Design review of a nanobody against a DUF3368 domain-containing protein

Target, a DUF3368 domain-containing protein from Chloroflexota: MRVGPVIANNTPLVAYWSISRLDILQTLFEEILIPPAIRDEFLASIPLDRFQSLLIAPWIKVVPLARPSAVDAFAGLDRGEAEVIALAQVQEARLVLLDERRARRYATRMSLPVSGTLGVLLLAKQEGLIEAVKPLMSGLIDSGLYVHRDLVDRITLLAGE

Starting nanobody: EVQLVESGGGLVRAGGSLRLSCAASLRTSSLVIIIMGWFRQDPGKEREFVAAIRWSSGETSYPDSVKGRFTISKDNARNAVYLQMNNLKPEDTAVYYCAVGYYDKSSGEVYFYWGQGTQVTVSS

In silico complex, binder last:
Amino acid sequence: MRVGPVIANNTPLVAYWSISRLDILQTLFEEILIPPAIRDEFLASIPLDRFQSLLIAPWIKVVPLARPSAVDAFAGLDRGEAEVIALAQVQEARLVLLDERRARRYATRMSLPVSGTLGVLLLAKQEGLIEAVKPLMSGLIDSGLYVHRDLVDRITLLAGE
Amino acid sequence: EVQLVESGGGLVRAGGSLRLSCAASLRTSSLVIIIMGWFRQDPGKEREFVAAIRWSSGETSYPDSVKGRFTISKDNARNAVYLQMNNLKPEDTAVYYCAVGYYDKSSGEVYFYWGQGTQVTVSS
């Protein structure tokens, strides 16, 4: 098992926060690191009528890049994604949570293990934290997560549902 | 740590107006306000969202039950929010709580804090 940290992009955080299931991330990973750009994106994403749920628990840590210019190596990525991948490289992350295709490609080429918002559901089922992926996947999609039907079908098949 | 000081509640006849105020006292310069707003609660019931304002952008939000009658505004210099409540109805009677979401830039942690509440009573 790799020993490095888990590092997350904004989409998985907002998605699980939106369905009130950040507990899944906490139980699976114990601690998640995010760069400052992701903290800023997350805080800007909170719907005002739900700000009483604004607790980012102490198990989500903001870690700045020692060399901010490291993000310049990632052409075509927005700042948040570039910071996630740069931080993951420096920290030797055991898992990077990314959903956008280009960002996942960069991480994979750097030999960083990658999962996404829906892949976390599959891991949660394998670990016995949830009984089925389909209800939670439907909730994530209803809360605004955009996914291709192909990915939905693949996650459902891999979960045996 | 944050302290919230609420004021402006009281008794008013239906159709009347009240203006609630809430000032946040930030104990250290590392604390940064993200969102401030108002909730209300009848005894034995859950708190209900009333209004909020995003500190960075000034974006506001209201539920349908108060939209058009209530207006939230902020004063950046005083770290304060105000709730102008017009055309009050008996069903607006409740304890109104100021609330703040903030983060501590030294630790990176995000917190939420309730005020003590102020009574608003709307008589028919």

The site was a largely hydrophobic stretch of the target, running from helical Arg39 and Leu43 through the loop from Ile46 to Pro58. The nanobody covered the target's Leu48 and Phe51 with CDR1, CDR2 and framework residues, while CDR3 reached from the target's Arg39 to its Ile56. Numbering is sequential along each chain, not by an antibody scheme. All structures and outcomes were computed, and none was confirmed by experiment. Each variant was made from the best design so far, the incumbent.

Following Gly101→Phe and Tyr111→Asp in CDR3, the nanobody was predicted to bind far more weakly. Gly101 had grazed the target's Phe51 and Leu54, and Tyr111 its Leu55. No reliable complex emerged, so either added bulk or a charge near hydrophobic surface could have been responsible.

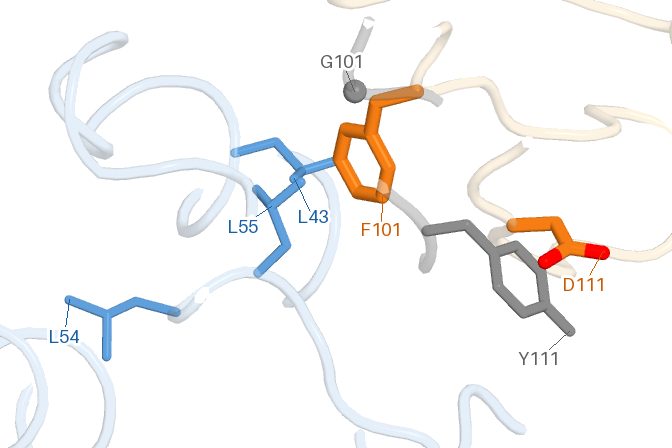
Gly101→Phe and Tyr111→Asp near the target's Leu43, Leu54 and Leu55, with old side chains gray, new ones orange and target residues blue. Each close-up shows one of several predicted models, with close polar atoms joined by dashes; some don't hold up in repeat predictions, and the text doesn't count them.

Relative to the incumbent, Arg54→Ile with Glu59→Asp in CDR2 seemed to disfavor complex formation strongly. Both original residues had rested on the target's Leu48, and Arg54 had hydrogen-bonded to the target backbone at Leu43 and Ile46. An isoleucine side chain cannot donate such bonds, a possible reason the variant found no dependable placement.

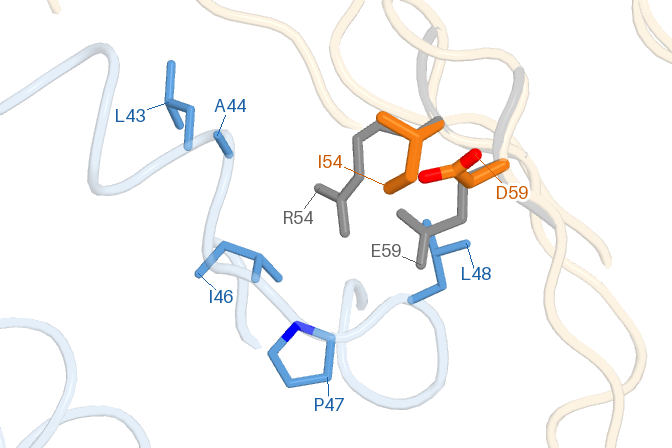
Arg54→Ile and Glu59→Asp overlaid on the incumbent's pose, near the target's Leu43, Ile46 and Leu48.

The Val110→Thr variant was a better predicted binder and became the incumbent. Valine had lain against the target's Leu54 and Ile56. Threonine, similarly shaped, kept those contacts and hydrogen-bonded to the target backbone at Leu54, Leu55 and Ile56, including a main-chain bond with Ile56. Its hydroxyl probably suited this exposed backbone better than a methyl group.

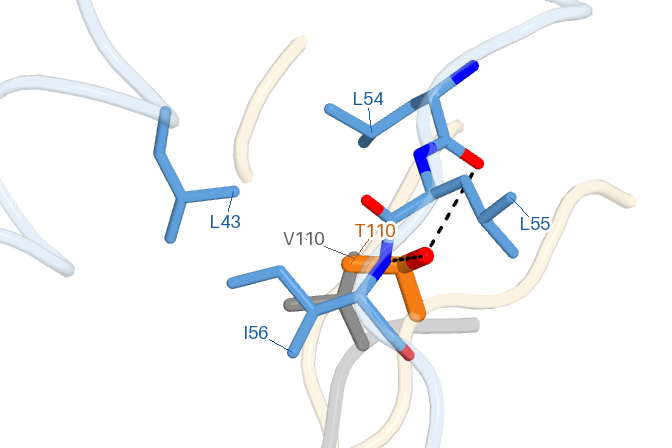
Val110→Thr beside the target's Leu54, Leu55 and Ile56.

Glu109→Gln with Tyr111→Asn was predicted to make a better binder, and both edits were carried forward. Glutamine sat against the target's Pro58 as glutamate had, while neither residue at binder position 111 held a steady contact. The contacts did not explain the gain.

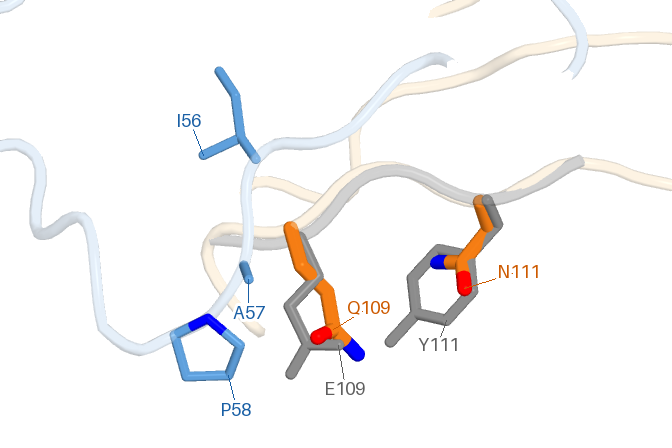
Glu109→Gln and Tyr111→Asn near the target's Ile56, Ala57 and Pro58.

Predicted affinity after Thr110→Glu and Asn111→Asp was severely compromised. No credible pose remained. The pair replaced threonine's hydroxyl with a carboxylate and added a second acid next door, presumably a poor match for the target's backbone carbonyls and leucines.

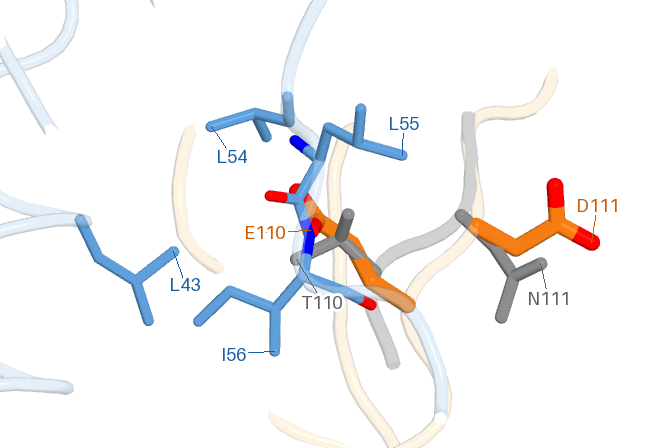
Thr110→Glu and Asn111→Asp overlaid on the incumbent's pose, near the target's Leu54, Leu55 and Ile56.

With Glu59→Tyr, affinity was expected to fall sharply. Glutamate had leaned on the target's Leu48, and the tyrosine variant could not be placed with confidence. The ring may have been too bulky, though no contacts were available to show it.

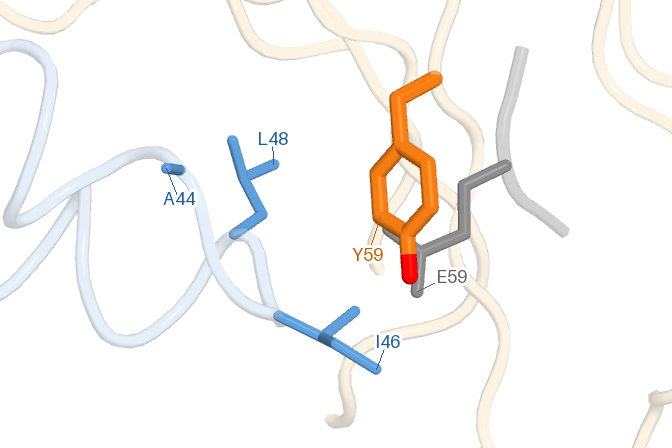
Glu59→Tyr near the target's Ala44, Ile46 and Leu48.

Following Gly37→Phe and Gln109→Val, modelled binding was far weaker. Gly37 had just brushed the target's Phe51, and Gln109 had touched its Pro58. No trustworthy complex formed. A ring in place of glycine may have filled the space that the target's Phe51 needed, but the edits were not separated.

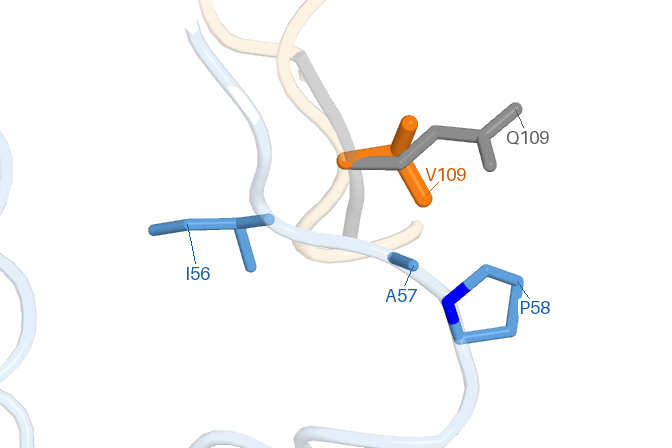
Gln109→Val overlaid on the incumbent's pose, near the target's Ile56, Ala57 and Pro58.

Ile35→Val in CDR1 seemed to disfavor complex formation heavily. Isoleucine had bridged the target's Leu48 and Phe51, whereas valine, one carbon smaller, reached only Phe51. Farther away, the binder's Thr110 lost its bond to the target's Leu54 and its main-chain bond with Ile56, suggesting that the fit here also steadied CDR3.

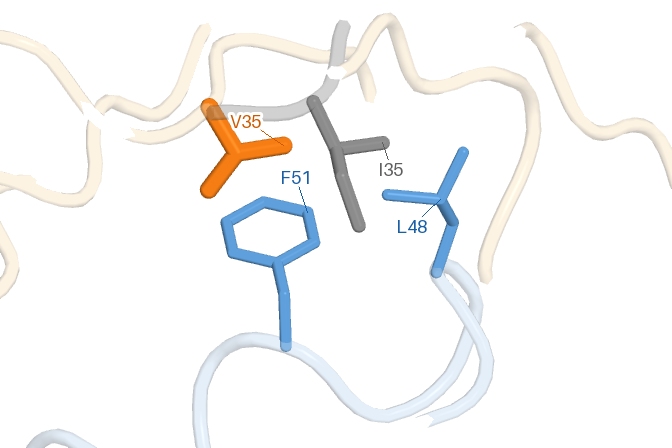
Ile35→Val beside the target's Leu48 and Phe51.

The variant carrying Ile34→Leu and Thr110→Ser was a worse predicted binder than the incumbent. Leucine added the target's Leu43 to the existing contact with its Leu54. Serine still bonded to the target backbone at Leu55 and Ile56, but lost the bond to Leu54, the main-chain bond and threonine's packing. A hydroxyl alone apparently did not secure this segment, although the leucine may have shared the blame.

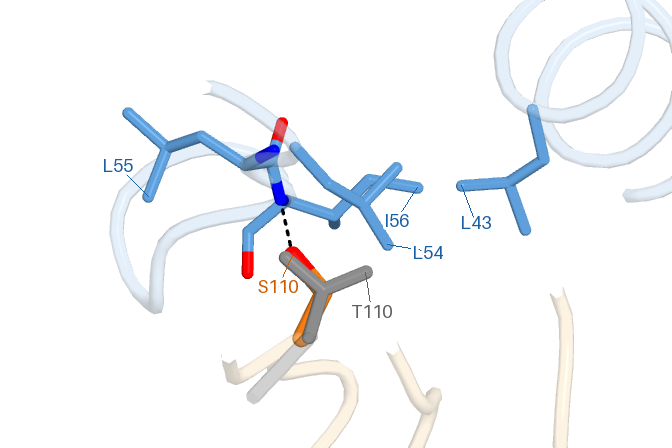
Thr110→Ser beside the target's Leu54, Leu55 and Ile56.

Against the incumbent, Thr110→Val was predicted to leave a much poorer binder. Valine touched the target's Leu43, Leu54 and Ile56 but made none of threonine's hydrogen bonds, and the binder's Gln109 came off the target's Pro58. This reversal supported the idea that nonpolar contact could not replace bonding to that backbone.

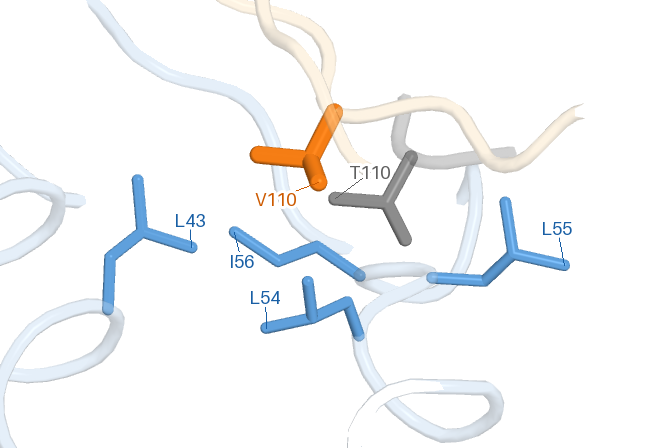
Thr110→Val beside the target's Leu43, Leu54 and Ile56.

Computed affinity for Gly101→Phe alone was badly compromised. Where glycine had made only glancing contact, the ring pressed against the target's Ile46, Phe51 and Leu55, while the binder's Thr110 lost both its bond and its packing with the target's Leu54. The added bulk probably displaced a more useful interaction.

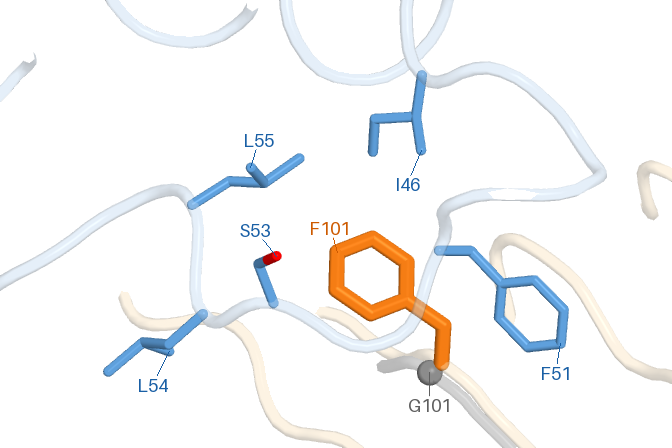
Gly101→Phe among the target's Ile46, Phe51, Leu54 and Leu55.

With Thr110→Ala and Asn111→Tyr, affinity was expected to rise greatly, and this variant became the incumbent. Alanine gave up the hydroxyl's bonds but kept the main-chain bond and packing with the target's Ile56. Tyrosine settled on the target's Leu55, where asparagine had held nothing. Elsewhere, the binder's Tyr103 gained a hydrogen bond to the target's Arg39, and its Arg54 lost one to the target's Leu43. The hydroxyl was thus dispensable in this combination. Perhaps the smaller residue let the ring seat, but neither edit was tested alone.

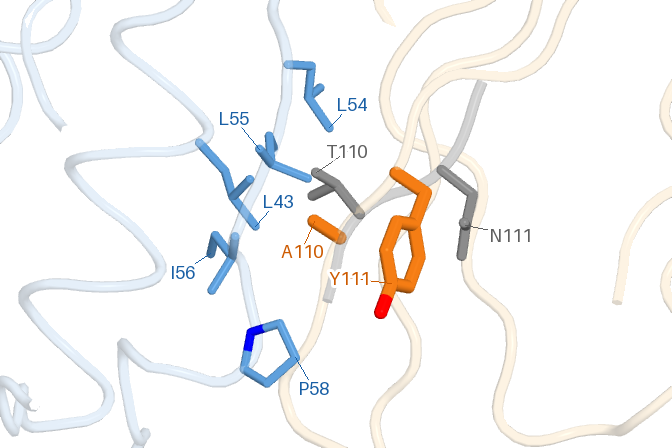
Thr110→Ala and Asn111→Tyr beside the target's Leu54, Leu55 and Ile56.

Following Gly101→Leu and Phe112→Thr, the nanobody was predicted to bind far more weakly. Leucine gained contacts with the target's Ile46 and Phe51, but threonine only skimmed the target's Phe51 and Gln52, which the ring had covered. The main-chain bond to the target's Ile56 and the tyrosine contact with its Leu55 also disappeared, consistent with CDR3 being unseated.

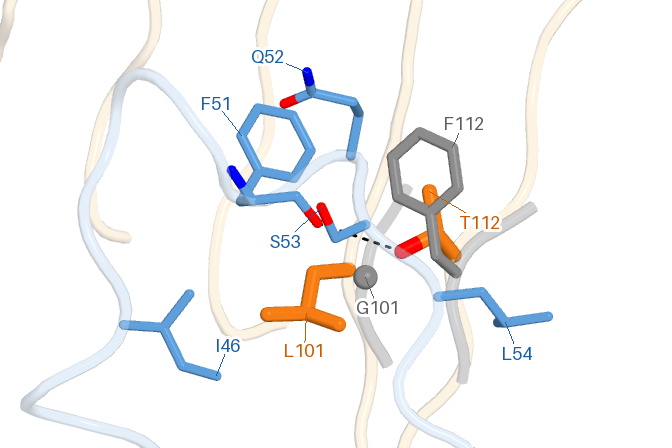
Gly101→Leu and Phe112→Thr near the target's Ile46, Phe51 and Gln52.

Ile35→Thr with Tyr111→Asn seemed strongly unfavorable to complex formation. Threonine kept the target's Phe51 but lost its Leu48, and asparagine scarcely reached its Leu55. Both edits put smaller polar groups against hydrophobic surface, so either could have contributed.

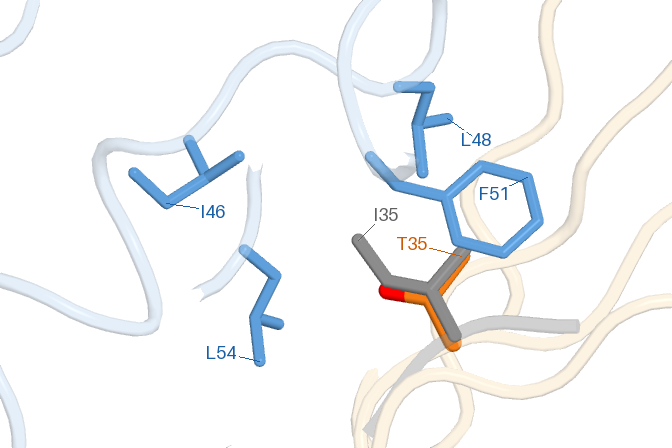
Ile35→Thr near the target's Leu48 and Phe51.

The variant with Ile35→Asp and Tyr111→Met was a far worse predicted binder. Aspartate touched the target's Leu48 but not its Phe51, and methionine made no lasting contact. The pose shifted, breaking the hydrogen bonds to the target's Arg39 and Ile56. Placing a charge in this nonpolar patch was probably costly.

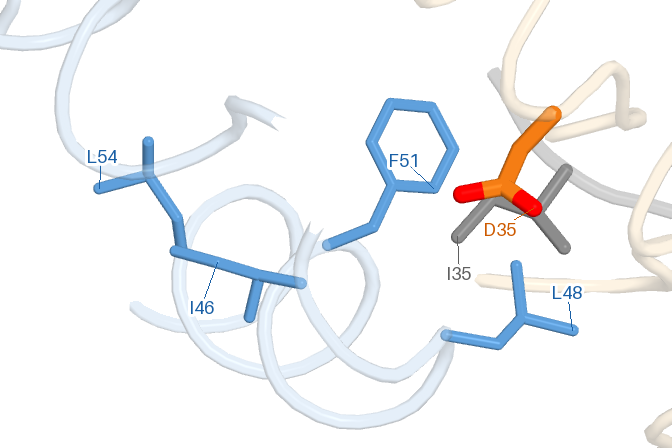
Ile35→Asp near the target's Leu48 and Phe51.

Ile35→Val with Phe112→Tyr was predicted to leave a much poorer binder. Valine retained both the target's Leu48 and Phe51 this time, so a lost leucine contact could not be the whole explanation. Tyrosine kept the target's Gln52 but lost its Phe51, and the binder's Tyr111 left the target's Leu55. Since valine had already fared badly alone, the cost of the added hydroxyl remained uncertain.

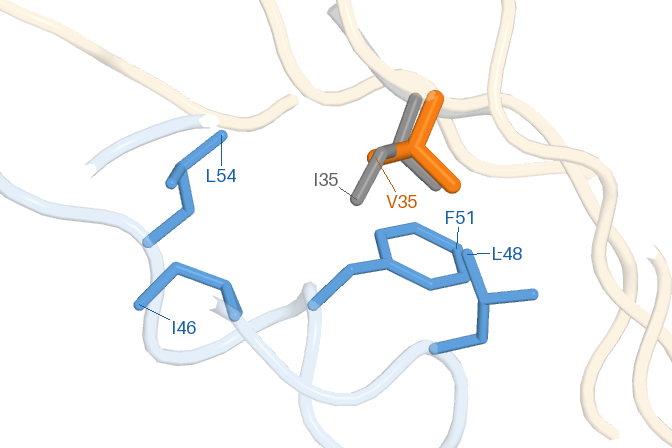
Ile35→Val near the target's Leu48 and Phe51.

Predicted affinity for Ile35→Phe was compromised, though less severely than in the other variants at this position. The ring kept the target's Leu48 and Phe51 and added its Ile46 and Leu54. However, the binder's Ile34 lost the target's Leu54, and the binder's Arg54 lost the target's Leu48. The ring appeared to suit the chemistry but crowd its neighbors.

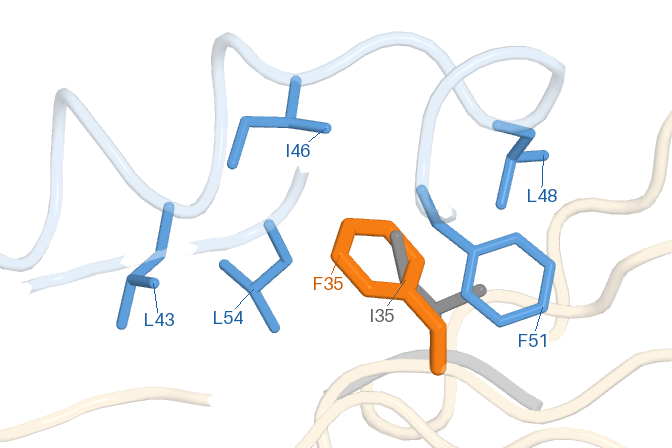
Ile35→Phe among the target's Ile46, Leu48, Phe51 and Leu54.

With Ala52→Arg and Tyr111→His, affinity was expected to drop steeply. No convincing complex was obtained. Alanine had tucked against the target's Leu48 and Phe51, probably leaving little room for a long, charged side chain, while histidine offered a more polar ring to the target's Leu55.

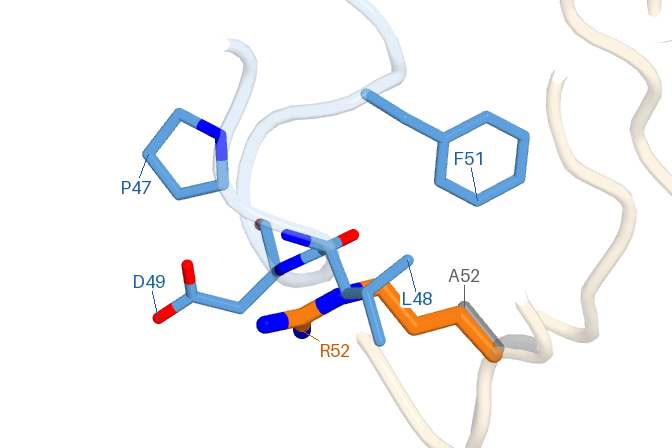
Ala52→Arg overlaid on the incumbent's pose, near the target's Leu48, Asp49 and Phe51.

The best design overall came from the Thr110→Ala and Asn111→Tyr variant. It had a confidently modelled interface and far better predicted binding than the start. Because Tyr111 had been restored, its only net edits were Glu109→Gln and Val110→Ala.

Final nanobody: EVQLVESGGGLVRAGGSLRLSCAASLRTSSLVIIIMGWFRQDPGKEREFVAAIRWSSGETSYPDSVKGRFTISKDNARNAVYLQMNNLKPEDTAVYYCAVGYYDKSSGQAYFYWGQGTQVTVSS

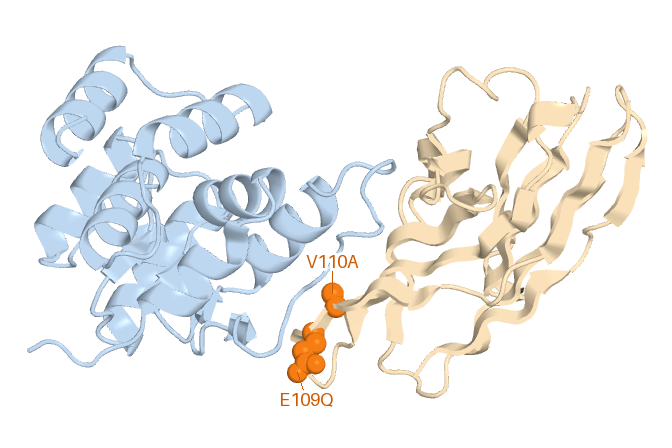
The final complex, with the target pale blue, the binder pale orange and side chains that differ from the start as orange spheres.

Overall, the predictions favored a close hydrophobic fit around the target's Leu48 and Phe51. On the binder, that meant isoleucine at 35, preferred to both smaller and larger residues, and glycine at 101. The binder's Gly37, Ala52 and Phe112 also looked worth keeping, though they were changed only in paired edits. In CDR2, the favored designs retained Glu59 against the target's Leu48 and Arg54 bonded to the backbone of the target's Ile46.

In CDR3, the predictions favored a small residue at 110 that allowed a main-chain bond to the target's Ile56: threonine over valine, and best of all alanine paired with Tyr111 on the target's Leu55. The binder's Gln109 on the target's Pro58 and Tyr103 on the target's Arg39 completed that arrangement. The changes to avoid were bulk at the small positions, new charges against the hydrophobic surface, and extra contacts gained by displacing existing ones.